Biochemist: The target is a bacterial phosphohistidine phosphatase, possibly just one domain of it, and the binder is a 69-residue minibinder.

Target sequence: MTKRIYFLRHAQAESSYEYQDRDRPLTELGRSQAAVIGSYFKEKNLVLDKILSSSAVRTTQTLDHLGLDTSKSSVSVEPRLYNADEKMLEQFFMTLENTVNSVLVIGHNPGLFHAAYAYSKESDNCTVFSYDLAMLCVFEANFEHWADFAERKIRCIDIIHPNITTTPDFSSKFA

Starting design: MSDEPLEKEEMKRRVRERFPGYEVVDVPGMPLAFALRNPRTGRSVDLYPVPPADLEEFFAYLRRVAPYL

In silico complex, binder last:
Amino acid sequence: MTKRIYFLRHAQAESSYEYQDRDRPLTELGRSQAAVIGSYFKEKNLVLDKILSSSAVRTTQTLDHLGLDTSKSSVSVEPRLYNADEKMLEQFFMTLENTVNSVLVIGHNPGLFHAAYAYSKESDNCTVFSYDLAMLCVFEANFEHWADFAERKIRCIDIIHPNITTTPDFSSKFA
Amino acid sequence: MSDEPLEKEEMKRRVRERFPGYEVVDVPGMPLAFALRNPRTGRSVDLYPVPPADLEEFFAYLRRVAPYL
Repeated sequence: MTKRIYFLRHAQAESSYEYQDRDRPLTELGRSQAAVIGSYFKEKNLVLDKILSSSAVRTTQTLDHLGLDTSKSSVSVEPRLYNADEKMLEQFFMTLENTVNSVLVIGHNPGLFHAAYAYSKESDNCTVFSYDLAMLCVFEANFEHWADFAERKIRCIDIIHPNITTTPDFSSKFA
Repeated sequence: MSDEPLEKEEMKRRVRERFPGYEVVDVPGMPLAFALRNPRTGRSVDLYPVPPADLEEFFAYLRRVAPYL
């Protein structure tokens, strides 16, 4: 069964000197970055069965400013994603209901980067070497049940960089 | 060889050597990260050290990204 996993780093947030870190809201630029990512989902008519967001204000605001209709999505705001490493992210995946075929994770570095780096290296497509603000990585994975996520075959199929004018060319990857 | 990432300061040194028109700086609040920054535009990309086995691919990636910073 083919699954879609979307990793999204929160968009640009205000300086921490005015706010406790967890409470830092998006900047005006950050809201624009989120809207660009939202357009990707809308233009491709992508379905999201599950959305996992960190509980930080900047991640929940990133979700809000995607501008998506989430009425058919299961949305979970998870305090454990605030500083999750790649192993914690894997634990979240392993507990997803098997009816979930598409999941968006909105989170933070370094955990989001380390997971994306590791997953992208599992196929010979393209290795993810950076994870910028509001960057979206799209993975396609094949496995039977989420509890068996460790047995996955996974590849990166798209990267969206709202802060850089070009993305890595995936058209030359092996089929 | 080692599958551990290079030490951050060694990684920064290698990036600085290969990208002399750019700045290699720390990222405030992210002690594991550093950044390749274009001083003319102020744009940057955040980076993390990689294992030696990934260095060629890592630098190939940076060569593709750097002109667009």

How does the binder sit?

Structural biologist: Structures and effects on binding alike are computed, reflecting a prediction model's judgement of the interface rather than any measurement. On the binder's third strand, D46 forms a salt bridge with target R9. In the following loop, Y48 rests on target P110 and F113, and V50 on target F129.

The binder's second helix supplies the rest. D54 hydrogen-bonds to target Y117 and pairs with target K121. E57, F58 and Y61 gather around target F129, with E57 hydrogen-bonding to target T127 and Y61 to target S130. Binder Y68 lies against target T166.

Biochemist: What does the binder change D54->N do?

Structural biologist: It is predicted to bind worse. In this helix position, asparagine keeps the hydrogen bond to target Y117 but loses the salt bridge with target K121. The side chains are similar in size, so the missing charge is the likely cause. The starting design remains the incumbent, the best so far.

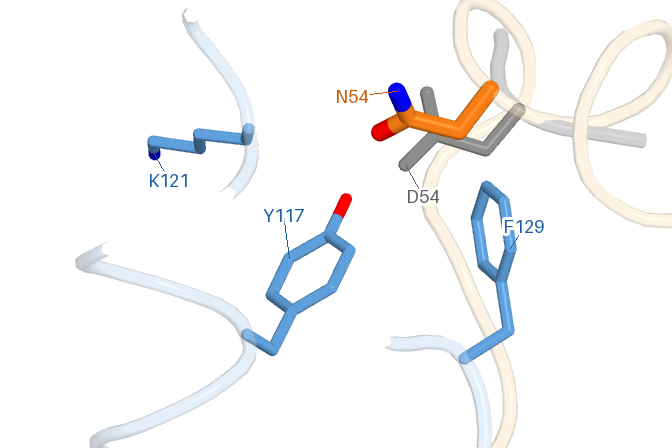
D54->N beside target Y117, K121 and F129, with the old side chain gray, the new one orange and target residues blue. Throughout, dashed lines are the polar contacts of just the one model drawn; a bond that most other predictions lack is treated as absent in the text.

Biochemist: And Y68->V, at the end of that helix?

Structural biologist: That comes out ahead in the prediction and becomes the incumbent. Tyrosine lay against target T166, whereas valine meets target I164, and the binder shifts. A small hydrophobic side chain may suit isoleucine well, though the repositioning could matter as much.

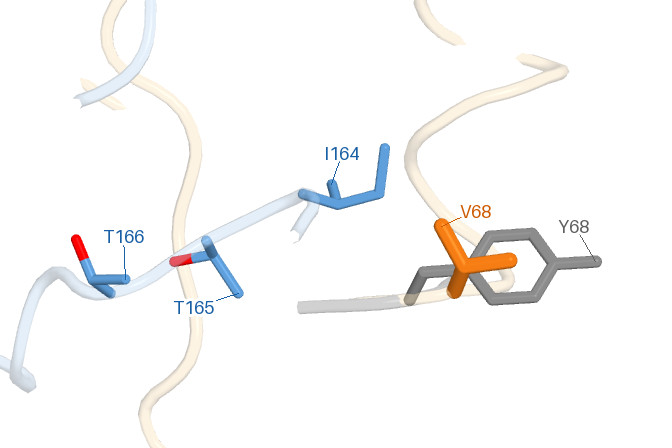
Y68->V with target I164, T165 and T166.

Biochemist: What about D54->S together with Y61->E?

Structural biologist: The pair is far less likely to bind, by the model, and is dropped. No reliable placement emerges. Serine cannot reproduce the salt bridge to target K121, and glutamate removes the ring that covered target F129 and S130. This step cannot apportion the blame.

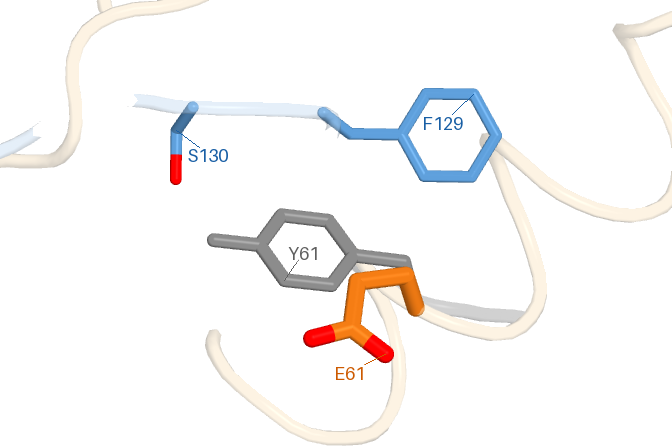
Y61->E, with the variant laid onto the earlier design's pose, near target F129 and S130.

Biochemist: How does L47->V fare, on the third strand?

Structural biologist: It is predicted to be harmless, with no real gain, so the incumbent stays. Both side chains only graze target F129 and S130, which may be why a smaller hydrophobic residue serves. The binder moves and its E57 gains a salt bridge with target K121, to no net benefit.

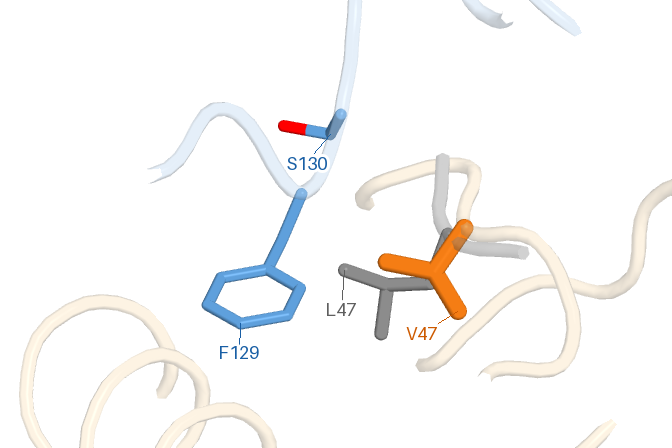
L47->V with target F129 and S130.

Biochemist: What happens with M30->D, in a loop?

Structural biologist: The modelled interaction gets stronger, and D30 is carried forward. Methionine had no consistent contact with the target, while aspartate brushes target N109 and P110 as the binder resettles. Such light contact does not really explain the gain.

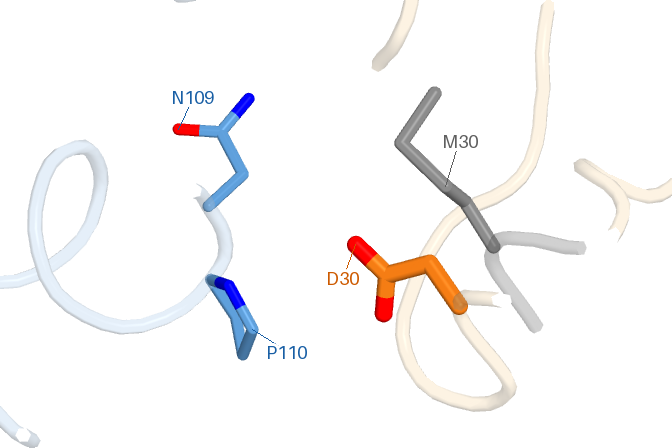
M30->D with target N109 and P110.

Biochemist: Then D30->N with E57->D?

Structural biologist: That design falls far behind in the prediction and is set aside. Binder N30 skims target N109 and P110 just as aspartate did. On the helix, D57 still meets target F129 but loses both the hydrogen bond and the packing with target T127. Shorter reach at 57 or lost charge at 30 could be responsible.

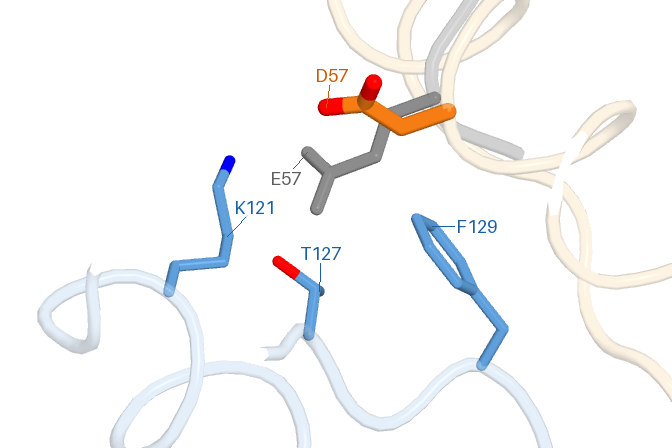
E57->D with target K121, T127 and F129.

Biochemist: What does Y61->E do alone?

Structural biologist: It is predicted to be very harmful, so tyrosine stays. In the incumbent, this helix residue lies against target F129, S130 and F170 and hydrogen-bonds to S130. With glutamate, the model cannot settle on an arrangement. A charged group is probably a poor substitute for a ring among phenylalanines, and it does this damage without any change at binder position 54.

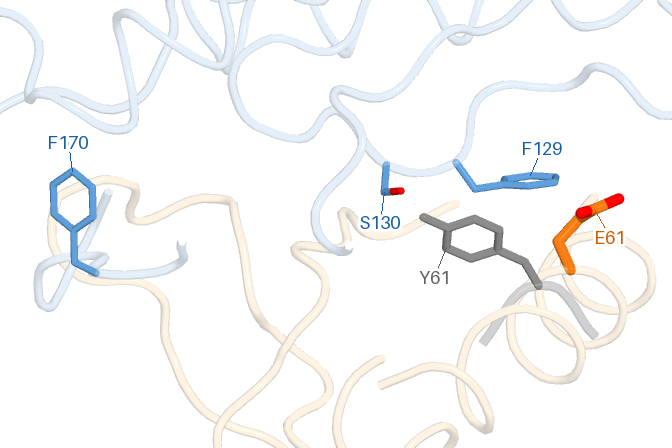
Y61->E with target F129, S130 and F170.

Biochemist: And L47->M combined with Y61->S?

Structural biologist: The combination is predicted to bind far worse and is discarded. It has no dependable pose. Binder L47 only skirted target F129 and S130, whereas Y61 was well seated there. Serine retains a hydroxyl but lacks the ring's reach and surface, making it the likelier culprit, though methionine is not cleared.

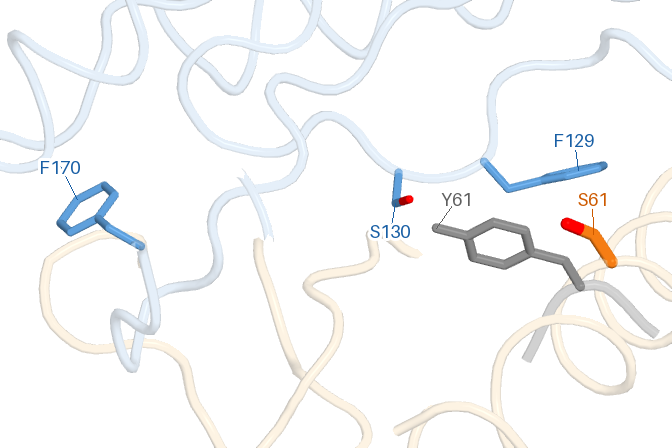
Y61->S with target F129, S130 and F170.

Biochemist: How about E57->Q and F58->L, neighbours on the helix?

Structural biologist: They come out about level in the prediction, leaving the incumbent in place. Glutamine keeps the hydrogen bond to target T127, though it packs less against that residue, and both new side chains still touch target F129. Neither the charge at 57 nor the ring at 58 seems essential, at least in this combination.

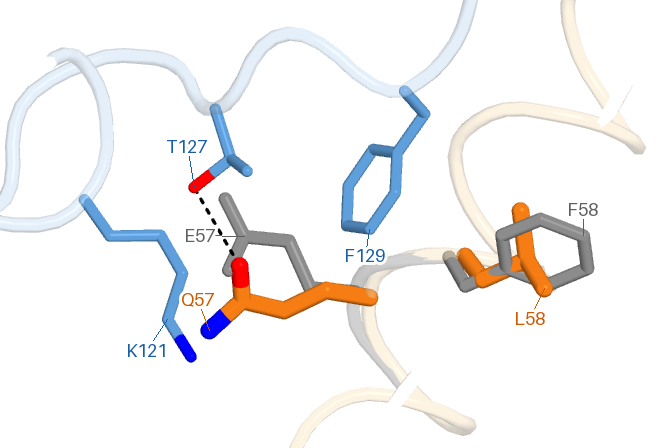
E57->Q and F58->L with target K121, T127 and F129.

Biochemist: What does Y61->R give?

Structural biologist: A design much less likely to bind, by the model, so it is not kept. Arginine is long and can donate hydrogen bonds, yet no trustworthy pose replaces tyrosine's fit on target F129, S130 and F170. With either charge faring badly, the patch seems to favor a neutral ring.

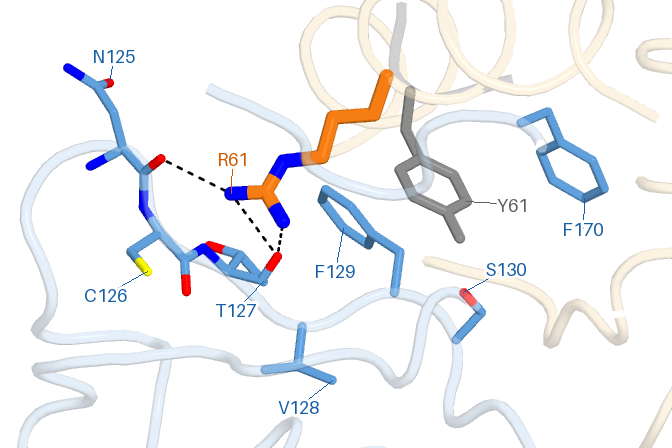
Y61->R with nearby target residues, including F129, S130 and F170.

Biochemist: And Y48->L, in the loop after the third strand?

Structural biologist: It is predicted to bind better and takes over as the incumbent. Tyrosine lay on target P110 and F113; leucine nestles against F113, H114 and Y117, and the binder shifts. Binder D30 now packs on P110 and hydrogen-bonds to H114, while binder L32 moves from P110 to H114. Binder D54 gives up its hydrogen bond to Y117 and its packing on K121. The smaller side chain plausibly lets both loops settle more favorably on this helical face of the target.

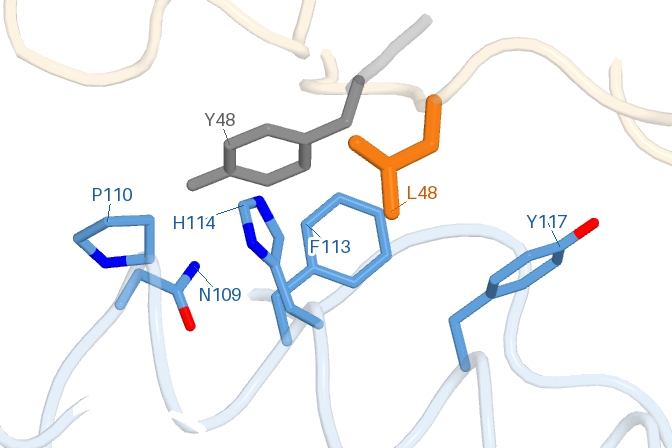
Y48->L with target N109, P110, F113, H114 and Y117.

Biochemist: What about its isomer, L48->I?

Structural biologist: The modelled interaction gets weaker, and leucine is retained. Isoleucine still reaches target F113 and Y117 but misses H114. It branches closer to the backbone, which suggests that shape matters here as well as hydrophobicity.

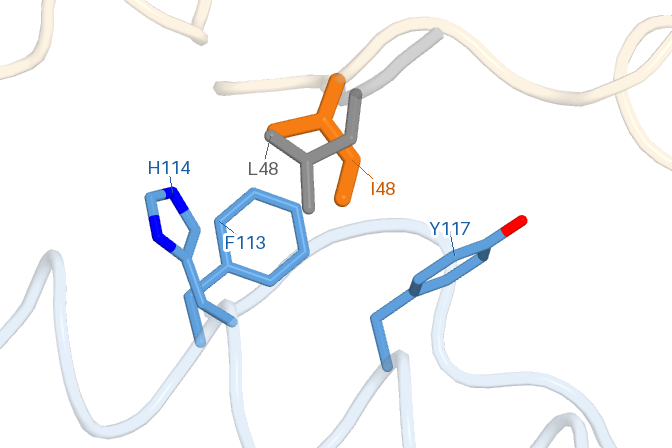
L48->I with target F113, H114 and Y117.

Biochemist: How do D30->T and L32->K do, in the same loop?

Structural biologist: Together they are predicted to be very harmful, and the incumbent stands. Threonine stays on target P110 but loses aspartate's packing and hydrogen bond with target H114. Lysine finds no lasting partner where leucine had rested on H114. Both positions thus let go of that histidine, which may explain the drop.

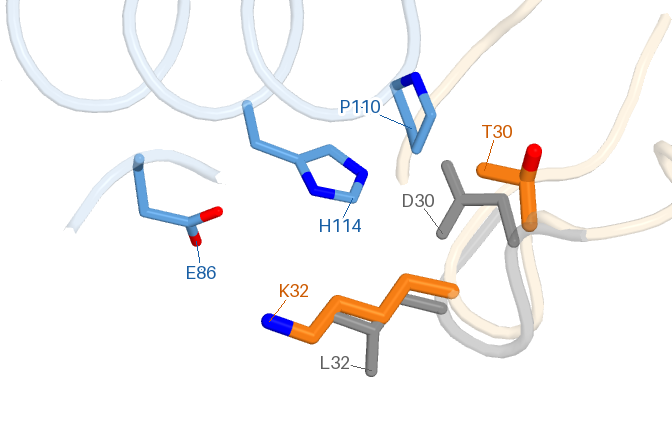
D30->T and L32->K with target E86, P110 and H114.

Biochemist: And L32->K paired with E57->V?

Structural biologist: This comes out ahead in the prediction, and both changes enter the incumbent. With binder D30 present, K32 packs on target H114 and forms a salt bridge with target E86. Valine touches target F129 as glutamate did, while binder D54 loses its salt bridge with target K121. The new charge pair is an appealing explanation, but neither change is isolated. The contrast with the previous step suggests that K32 may need D30 to hold the loop in place.

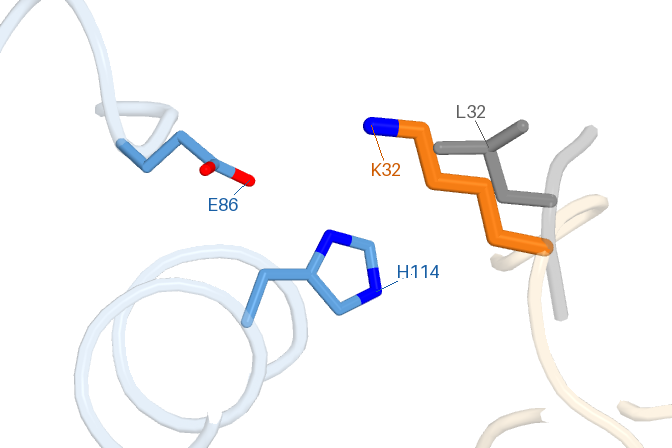
L32->K with target E86 and H114.

Biochemist: What is the effect of L47->R?

Structural biologist: It is predicted to bind far worse, so leucine remains. This strand residue makes only glancing contact with target F113 and F129, yet arginine leaves the complex without a convincing arrangement. Since valine was tolerated earlier, a bulky charge may crowd the aromatic patch or disturb the binder's own packing.

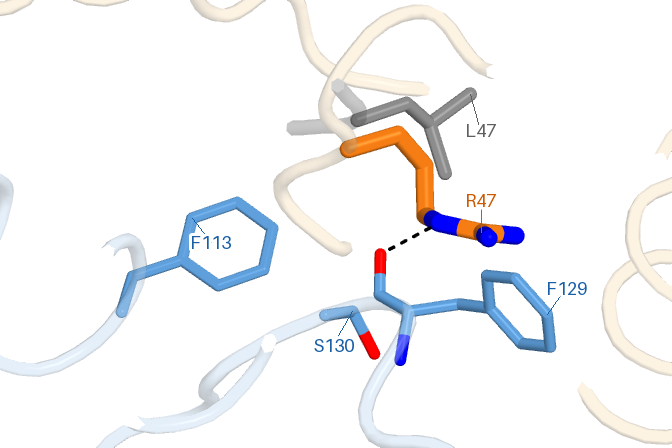
L47->R with target F113, F129 and S130.

Biochemist: And L48->H?

Structural biologist: The modelled interaction gets much weaker, and the change is rejected. Leucine fitted among target F113, H114 and Y117, but histidine yields no credible pose. Taken with tyrosine and isoleucine, this suggests the site prefers both leucine's nonpolar surface and its particular branching.

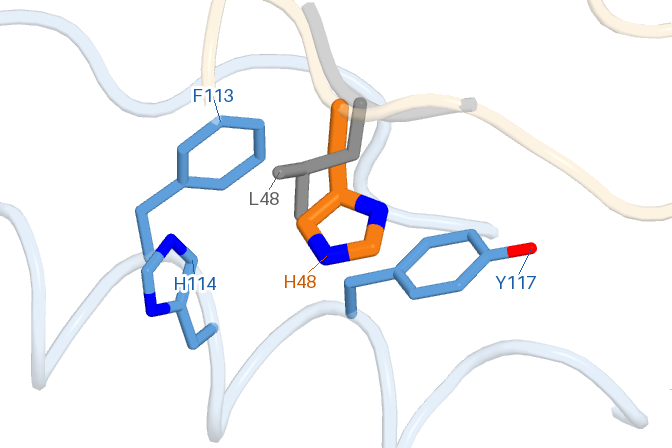
L48->H with target F113, H114 and Y117.

Biochemist: What about P51->L with Y61->L?

Structural biologist: That pair lands far behind in the prediction and is not adopted. The model cannot place it with any assurance. Binder P51 only brushed target Y117, though proline may shape its loop. Leucine at 61 is hydrophobic but lacks the ring that lay on target F129 and the hydroxyl to bond with target S130. Either change could be responsible.

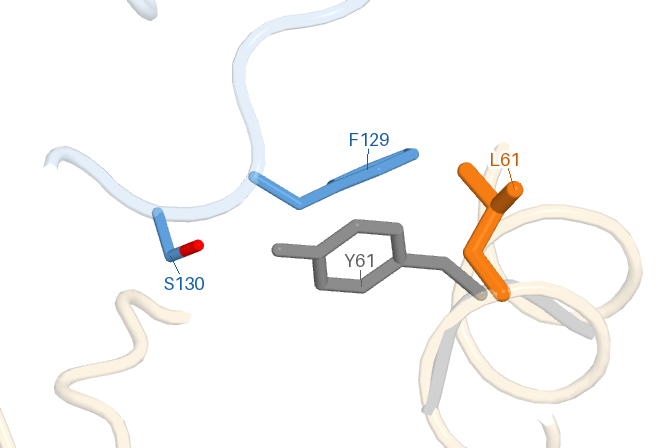
Y61->L, with the variant laid onto the earlier design's pose, near target F129 and S130.

Biochemist: Which design is best overall?

Structural biologist: The one carrying M30->D, L32->K, Y48->L, E57->V and Y68->V. It is predicted to bind far better than the start, and the model is confident of its interface.

Final design: MSDEPLEKEEMKRRVRERFPGYEVVDVPGDPKAFALRNPRTGRSVDLLPVPPADLEVFFAYLRRVAPVL

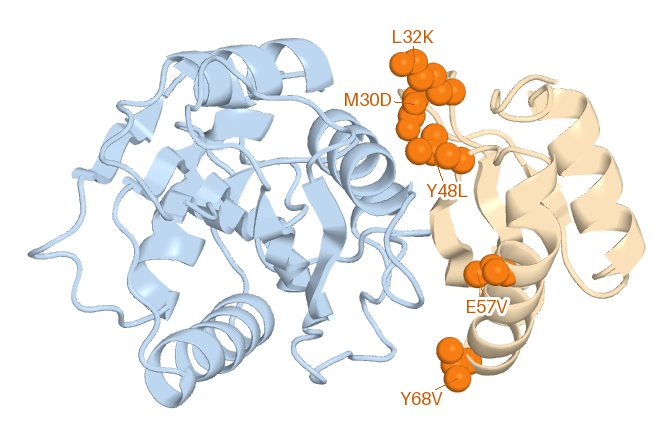
The whole final complex, with the target pale blue, the binder pale orange and side chains that differ from the start as orange spheres.

Biochemist: So what does this target want from a binder?

Structural biologist: The predictions favor covering two neighbouring patches. On the target's helices, binder position 48 does best as leucine, against F113, H114 and Y117. Beside it, an aspartate at binder position 30 rests on P110 and hydrogen-bonds to H114, and a lysine at 32 reaches E86.

On the target's loop, F129 is surrounded by binder V50, V57, F58 and Y61, with V50 also touching target Y117. Tyrosine is favored at 61, offering a ring for F129 and a hydrogen bond to S130; every design replacing it loses its modelled pose. Positions 57 and 58 look more accommodating, provided they still meet F129. Binder D54's charge and the valine at 68 each help in earlier predictions, though neither is among the final interface's main contacts.

The predictions argue against a charge at 61, arginine at 47, and histidine or isoleucine at 48. They also disfavor the paired changes that replace D30, especially where that loop loses its hold on target H114.